The target is a Mur ligase C-terminal domain-containing protein from Gemmatimonadota.

Target sequence: MPAPRSALLAVLSDKDWRGIITALAPAVDRLLITNCPSAPADRAWDPAEAHAFALGQGIAADLEPDLDIAIVRAEKRCGTVIVTGSFHTVGDVMSRLQVSPFAA

Starting minibinder: MRKYIDKWFFAALESLVKKLKKSKSDYKELLKNDNYVRAEVTDNDEVIIIFITPNGKTIIFIFDEDDLEKLLSA

Predicted complex (target, then binder):
Amino acid sequence: MPAPRSALLAVLSDKDWRGIITALAPAVDRLLITNCPSAPADRAWDPAEAHAFALGQGIAADLEPDLDIAIVRAEKRCGTVIVTGSFHTVGDVMSRLQVSPFAA
Amino acid sequence: MRKYIDKWFFAALESLVKKLKKSKSDYKELLKNDNYVRAEVTDNDEVIIIFITPNGKTIIFIFDEDDLEKLLSA
């Protein structure tokens, strides 16, 4: 897979998002921490808190709460972008890129 | 708009996962968009879908219901 690699990440607040950040960090050069707008409001994580956690663990991470801007930043900086964290995150990115595998 | 996307997304992902687990068939026949070059389910029940943008960038979508829990157990 082409380098550099980033993970575009948004996780639901009721999940172990600290564990996810820690496990994902070795696979990429940077994290780009964002929101997934389709997540229910009471389950949306706090991306600023997640970013601070990543930095506190020594993990290279950027914060971009606006998903549309985050996608542009990830594509601009990386040869490979890993999109993960929840079903909502994958669906929101696919929709914005107009790349649904099921769209006609 | 968001309800539309969530409904479509959940239904499409569930259907894809079931088909990939049952058939192991050629993934290109399951994909309707030429920019999607690969789809697979790993031994850890992760769904990996690879899309190549017109500019040659690789986007890898990784998910399933237990996706996050499996990352934590590694």

All structures and binding effects described here are computed predictions, and none has been measured.

With Ile5→Glu/Phe51→Ile, the binder's predicted affinity for the target rises. Ile5, in a loop, only grazes target Gly91 and Ser95, and Glu5 has no steady partner. On the third strand, Ile51 keeps the phenylalanine's contact with target Val99 and adds Ser100. The pose also shifts, bringing binder Phe9 against target Phe102. The smaller side chain may let the target's C-terminal loop settle closer, though the two mutations are not tested apart. This variant becomes the reference, the design on which further mutations are made.

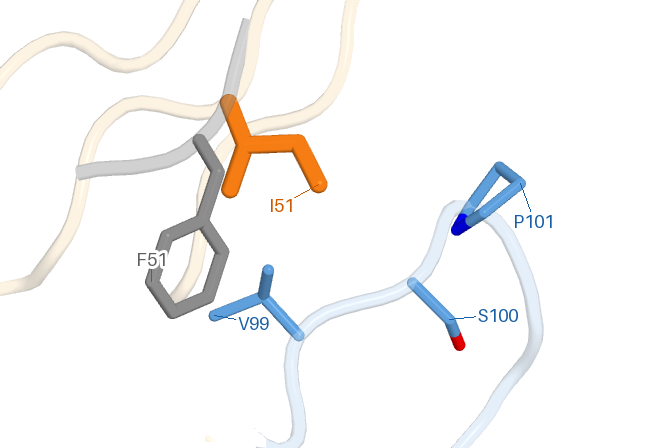
Phe51→Ile, with the old side chain in gray, the new one in orange, and target Val99, Ser100 and Pro101 in blue. In every panel, a dashed line is a polar contact in that particular model; only those that persist from model to model count as bonds in the text.

Scoring Thr58→Leu/Ile60→Leu suggests much poorer binding. Both positions lie on the binder's fourth strand, which pairs with a target strand. Thr58 makes backbone hydrogen bonds to target Gly79 and Val81, and Ile60 to Val81 and Val83, while their side chains cover target Met1, Thr80 and Ile82. The variant cannot be placed with confidence. Threonine and isoleucine are β-branched and favor strands, so replacing both may loosen the pairing. The reference stands.

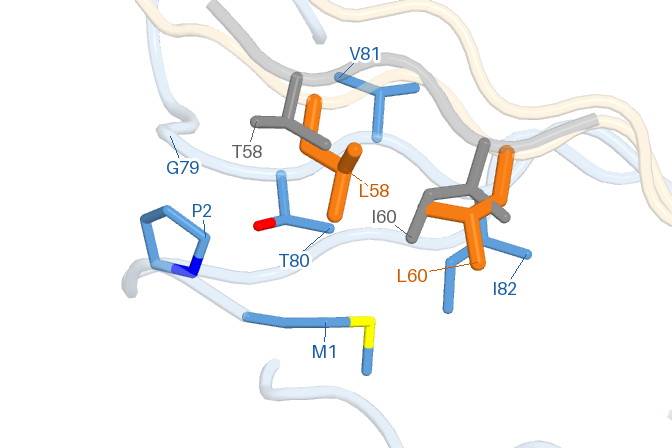
Thr58→Leu/Ile60→Leu beside target Met1, Pro2 and Gly79 through Ile82.

The Arg2→Asn/Glu69→Tyr variant shows no real gain or loss in predicted binding. Loop residue Arg2 gives up a salt bridge to target Asp92, but also escapes the like charge of target Arg96. On the second helix, Tyr69 keeps the glutamate's contact with target Ala23, reaches Gly19 and hydrogen-bonds to Asp16. These effects may cancel, and neither mutation is carried forward.

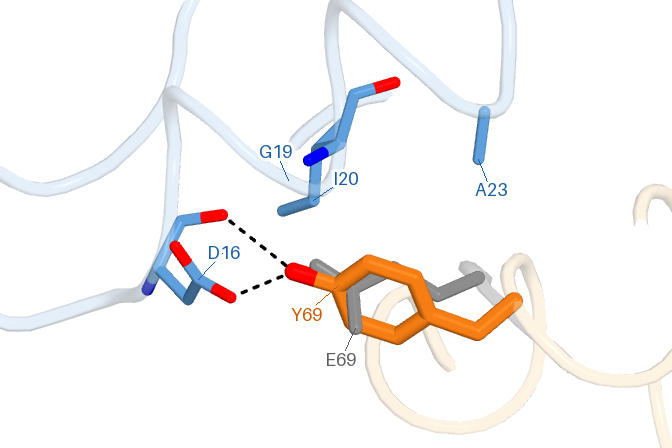
Glu69→Tyr with target Asp16, Gly19, Ile20 and Ala23.

If the binder is given Leu13→His/Asn33→Leu/Ile49→Val, it is expected to bind far less strongly. In the reference, Leu13 on the first helix lies against target Phe87, Met94 and Pro101, and Ile49 on the third strand shares the latter two. Loop residue Asn33 merely brushes target Ala104. No reliable pose emerges, plausibly because a polar histidine and a shorter valine fill this hydrophobic patch poorly. The set is discarded.

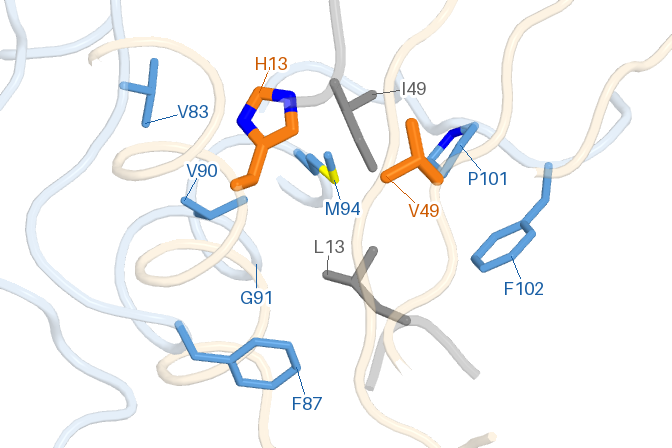
Leu13→His/Ile49→Val laid onto the reference pose, near target Phe87, Met94 and Pro101.

With Thr58→Gln/Phe61→Trp/Phe63→Tyr, modelled affinity falls sharply, and the binder's placement becomes uncertain. All three sit on the pairing strand. Phe61 normally nestles among target Val83, Val90, Val93, Met94 and Val99, and Phe63 meets target Phe87, Val90 and Met94. Tryptophan may be too bulky here, and a tyrosine hydroxyl would be costly to bury. Thr58 loses its β-branching too, so the blame cannot be assigned to one mutation.

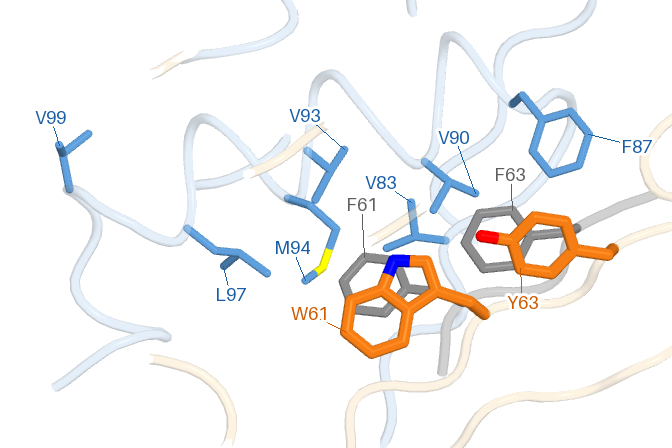
Phe61→Trp/Phe63→Tyr among target Val83, Phe87, Val90, Val93, Met94 and Val99.

Scoring Asp6→Leu/Phe10→Ser/Lys57→Asn suggests poorer binding, so the reference stays. On the first helix, Leu6 gains contact with target Gly91, where Asp6 only skimmed Ser95. Ser10, however, holds none of the phenylalanine's contacts with target Phe87, Gly91 and Asp92, and binder Leu13, Ile49 and Ile51 also lose some packing. On the fourth strand, Asn57 preserves the hydrogen bond to target Glu75's backbone, leaving the missing aromatic ring as the likeliest cause.

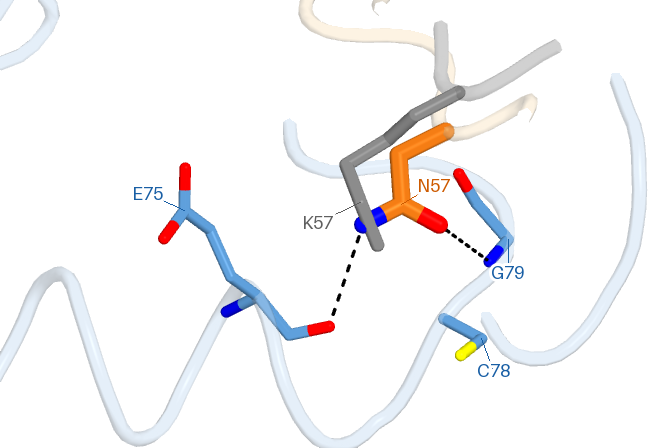
Lys57→Asn next to target Glu75, Cys78 and Gly79.

The Arg2→Asn/Leu16→Ala/Lys57→Tyr variant is one to drop, with far worse predicted binding and no dependable pose. Leu16, on the first helix, rests on target Pro101 and Phe102, which alanine is probably too short to cover. Tyrosine may also fail to replace Lys57's bond to the backbone of target Glu75. Arg2→Asn removes the salt bridge again, but it is a weaker suspect because it appeared in a neutral step.

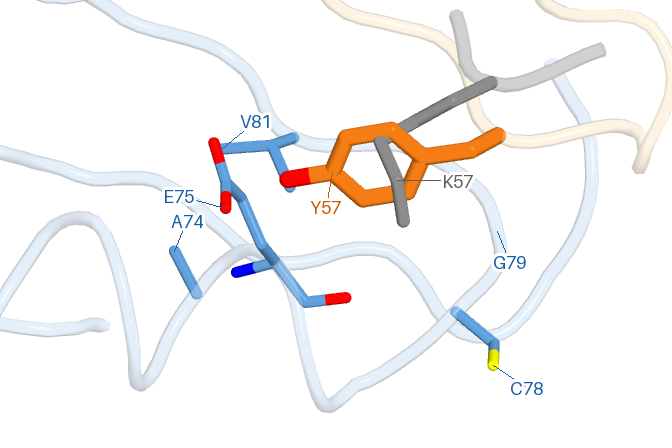
Lys57→Tyr with target Ala74, Glu75, Cys78, Gly79 and Val81.

If the binder takes Ile59→Phe/Ile62→Leu/Phe63→Leu, it is predicted to bind about as strongly as before. Phe59 leans on target Glu75, Val81 and Leu97, where isoleucine made only glancing contacts. Leu62 retains the backbone bonds to target Val83 and Thr84, and Leu63 holds target Phe87 and Val90 while losing Met94. These fourth-strand positions seem to tolerate hydrophobic exchanges that preserve the pairing. Without a clear gain, none is kept.

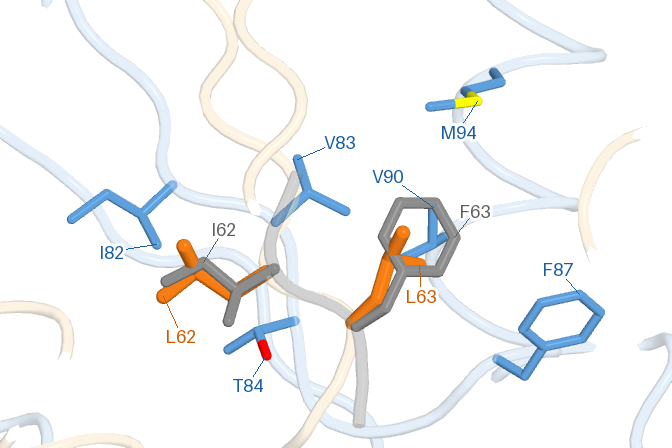
Ile62→Leu/Phe63→Leu against target Ile82 through Thr84, Phe87, Val90 and Met94.

With Asp6→Ser/Leu13→Lys/Leu72→Arg, computed affinity drops steeply, and the complex has no trustworthy arrangement. Asp6 has little contact to lose, but Leu13 faces target Phe87, Met94 and Pro101, and Leu72 on the second helix touches target Leu24. Both leucines become charged, and the cost of stripping water from those charges against nonpolar partners could explain the loss. The reference is unchanged.

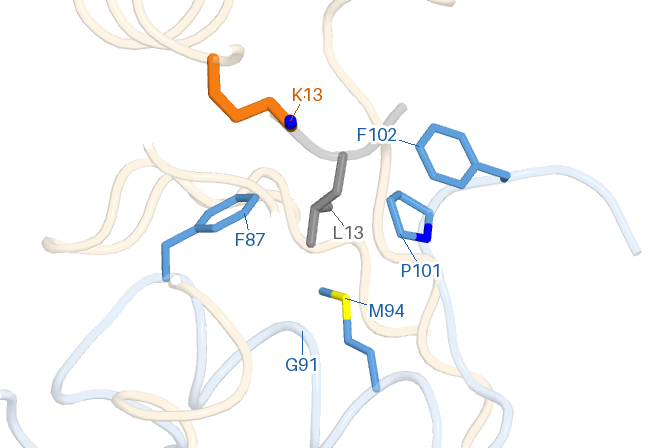
Leu13→Lys overlaid on the reference pose, with target Phe87, Met94 and Pro101.

Scoring Phe9→Tyr/Phe10→Asn/Asn35→Glu points to weaker predicted binding, and the set is left behind. On the reference's first helix, Phe9 contacts target Gly91, Met94, Ser100 and Phe102, while Phe10 covers target Phe87, Gly91 and Asp92. Asn35, on the second strand, hardly reaches target Val99. The new contacts are too uncertain to read, but this is another loss in which a small polar residue replaces Phe10.

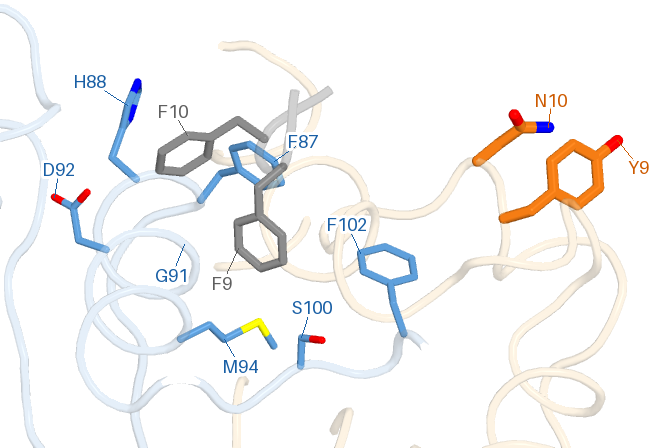
Phe9→Tyr/Phe10→Asn placed on the reference pose, near target Phe87, Gly91, Met94 and Phe102.

The Leu13→Lys/Tyr27→Trp/Leu68→Phe variant is a drop, expected to bind much worse and lacking a credible pose. Tyr27 on the first strand lightly touches target Pro101, and Leu68 on the second helix sits against target Ile20, so larger rings could crowd either spot. Still, the feature shared with earlier large losses is a polar or charged replacement for Leu13, which suggests that its hydrophobic contact matters.

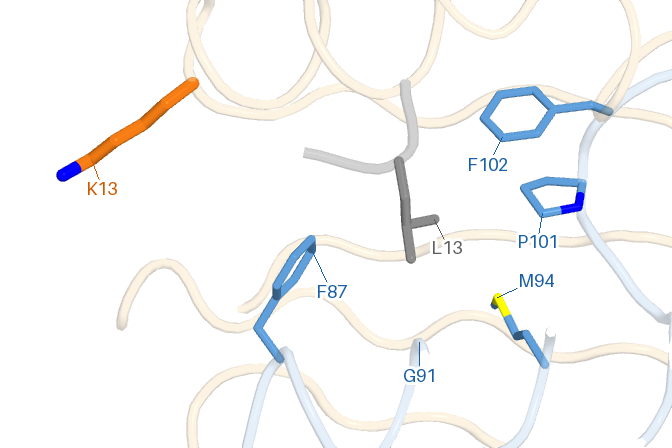
Leu13→Lys superimposed on the reference pose, beside target Phe87, Gly91, Met94, Pro101 and Phe102.

If the binder carries Glu14→Asn/Ile51→Met/Glu65→Asp, it is predicted to bind less strongly. Position 14 on the first helix touches target Phe87 either way. Met51 keeps target Val99 but loses Ser100, and on the second helix the shorter Asp65 leaves target Gly85 and only grazes Lys15. A new hydrogen bond from binder Lys57 to target Arg77's backbone apparently does not repay the lost packing, and the mutations are not kept.

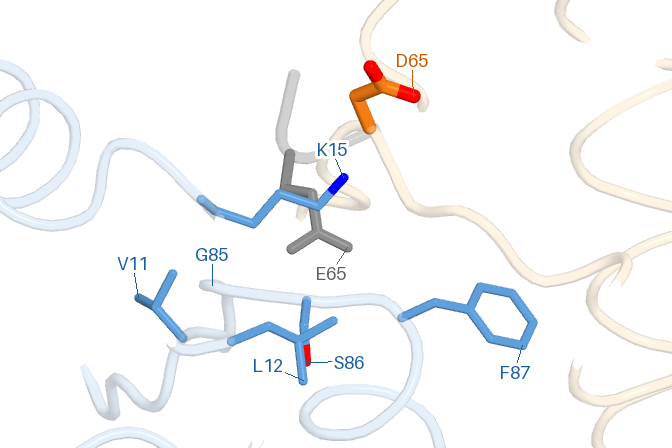
Glu65→Asp near target Leu12, Lys15 and Gly85 through Phe87.

With Asp6→Thr/Phe9→Tyr/Ser15→Arg, all on the first helix, predicted affinity rises greatly. Tyr9 keeps target Met94 and Ser100 and trades Gly91 and Phe102 for Ser95, Gln98 and Val99, a partly polar stretch that may suit its hydroxyl. Arg15 lies against target Phe102, as arginine often does with aromatic rings, whereas serine had no steady partner. Thr6 makes only light contacts but removes a negative charge near target Asp92.

Binder Trp8 also gains target Ser100 and Ala104, although binder Ala12, Ile49 and Ile62 lose some packing. No single mutation can take the credit, but the result suggests that Phe9→Tyr was not the main problem in its earlier step. This is the new reference.

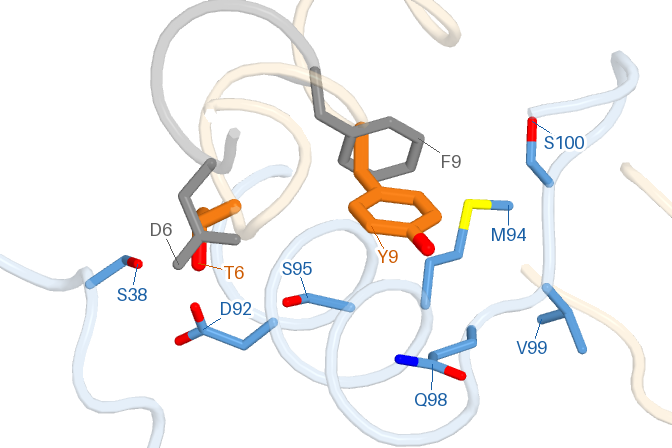
Asp6→Thr/Phe9→Tyr with target Asp92, Met94, Ser95 and Gln98 through Ser100.

Scoring Leu30→Thr/Leu31→Lys/Thr58→Ile suggests poorer binding. On the first strand, position 30 has no steady target contact in either form, but Lys31 loses the leucine's hold on target Phe102, and nearby binder Tyr27 loses its packing and hydrogen bond with target Pro101. Ile58 still pairs with target Val81 and touches Pro2, yet gives up Gly79 and Thr80, so β-branching alone may not suffice there. Either region could be responsible, and the reference stays.

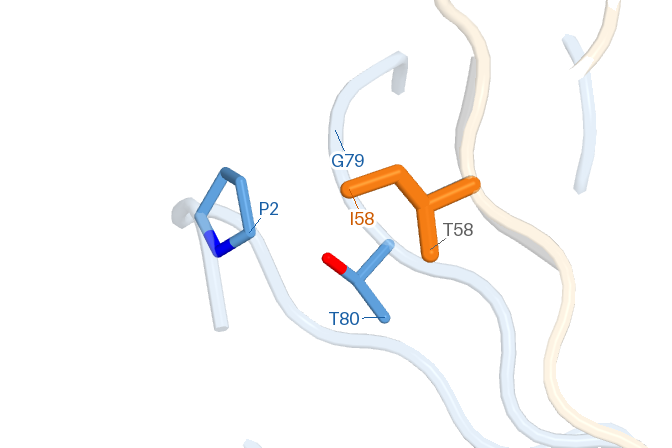
Thr58→Ile beside target Pro2, Gly79 and Thr80.

The Ile59→Leu/Lys70→Glu/Ala74→Leu variant is a keeper, predicted to bind better. On the pairing strand, Leu59 settles against target Leu97 and Val99, where isoleucine touched the target only lightly. Neither Lys70 on the second helix nor the terminal Ala74 had a steady partner. Now Glu70 forms a salt bridge with target Arg43, and both it and Leu74 contact target Phe87. Charge matching and added hydrophobic cover may both contribute, and all three mutations are carried forward.

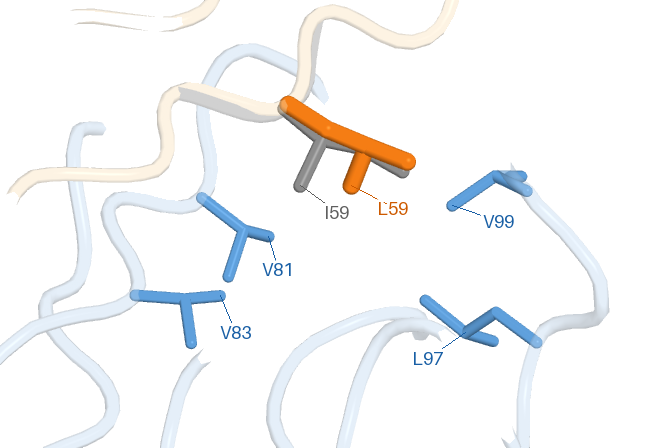
Ile59→Leu among target Val81, Val83, Leu97 and Val99.

If the binder receives Tyr4→Ile/Ala12→Pro/Leu13→Gly, it is expected to bind far more weakly, with no convincing pose. Loop residue Tyr4 has no steady target contact, and Ala12 just brushes target Ser100 through Phe102, but Leu13 now rests on target Val90 and Met94. Glycine removes that side chain, and adjacent proline and glycine probably disrupt the first helix as well. The set is discarded.

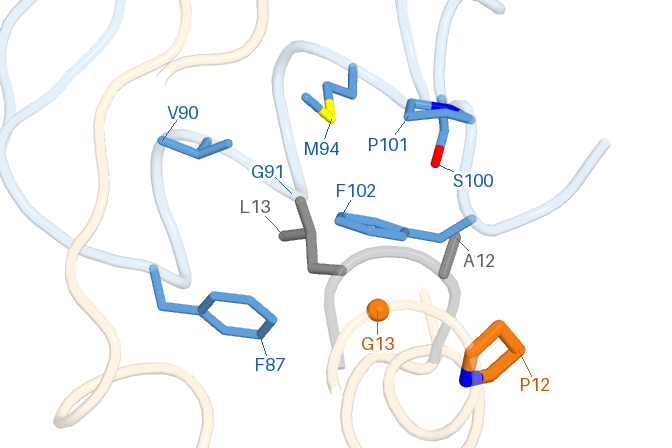
Ala12→Pro/Leu13→Gly near target Val90, Met94 and Ser100 through Phe102.

The best design overall combines Ile5→Glu/Phe51→Ile, Asp6→Thr/Phe9→Tyr/Ser15→Arg and Ile59→Leu/Lys70→Glu/Ala74→Leu. It is predicted to bind far better than the start, with a confidently modelled interface.

Final sequence: MRKYETKWYFAALERLVKKLKKSKSDYKELLKNDNYVRAEVTDNDEVIIIIITPNGKTLIFIFDEDDLEELLSL

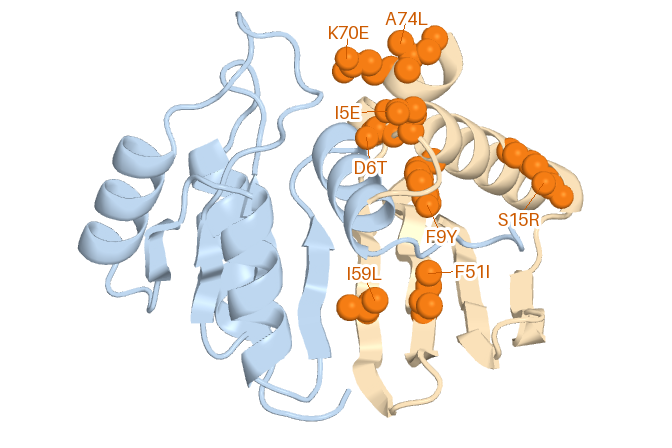
The whole final complex, with the target in pale blue, the binder in pale orange, and side chains that differ from the start as orange spheres.

The predictions favor a binder whose residues 58 to 62 pair with the target's backbone from Gly79 to Thr84. That strand does best with Thr58 and Ile60 intact, and with Leu59, Phe61 and a nonpolar residue at 63 facing the target's hydrophobic surface. On the first helix, they favor aromatic residues at 9 and 10 and leucine at 13, together covering target Phe87, Val90, Gly91 and Met94.

They also favor enclosing the target's loop from Val99 to Ala104 with binder Trp8, Tyr9, Arg15, Leu16, Tyr27, Leu31 and Ile51. At the binder's other end, the preferred combination has an acid at 70 opposite target Arg43 and a hydrophobic residue at 74 against target Phe87.

Because every step changes several residues, these individual preferences remain inferences. The predictions argue against polar residues or glycine at binder position 13, small polar residues at 10, trimming Leu16, putting a charge at 31, enlarging Phe61 and Phe63 together, replacing Thr58, and placing helix breakers in the first helix.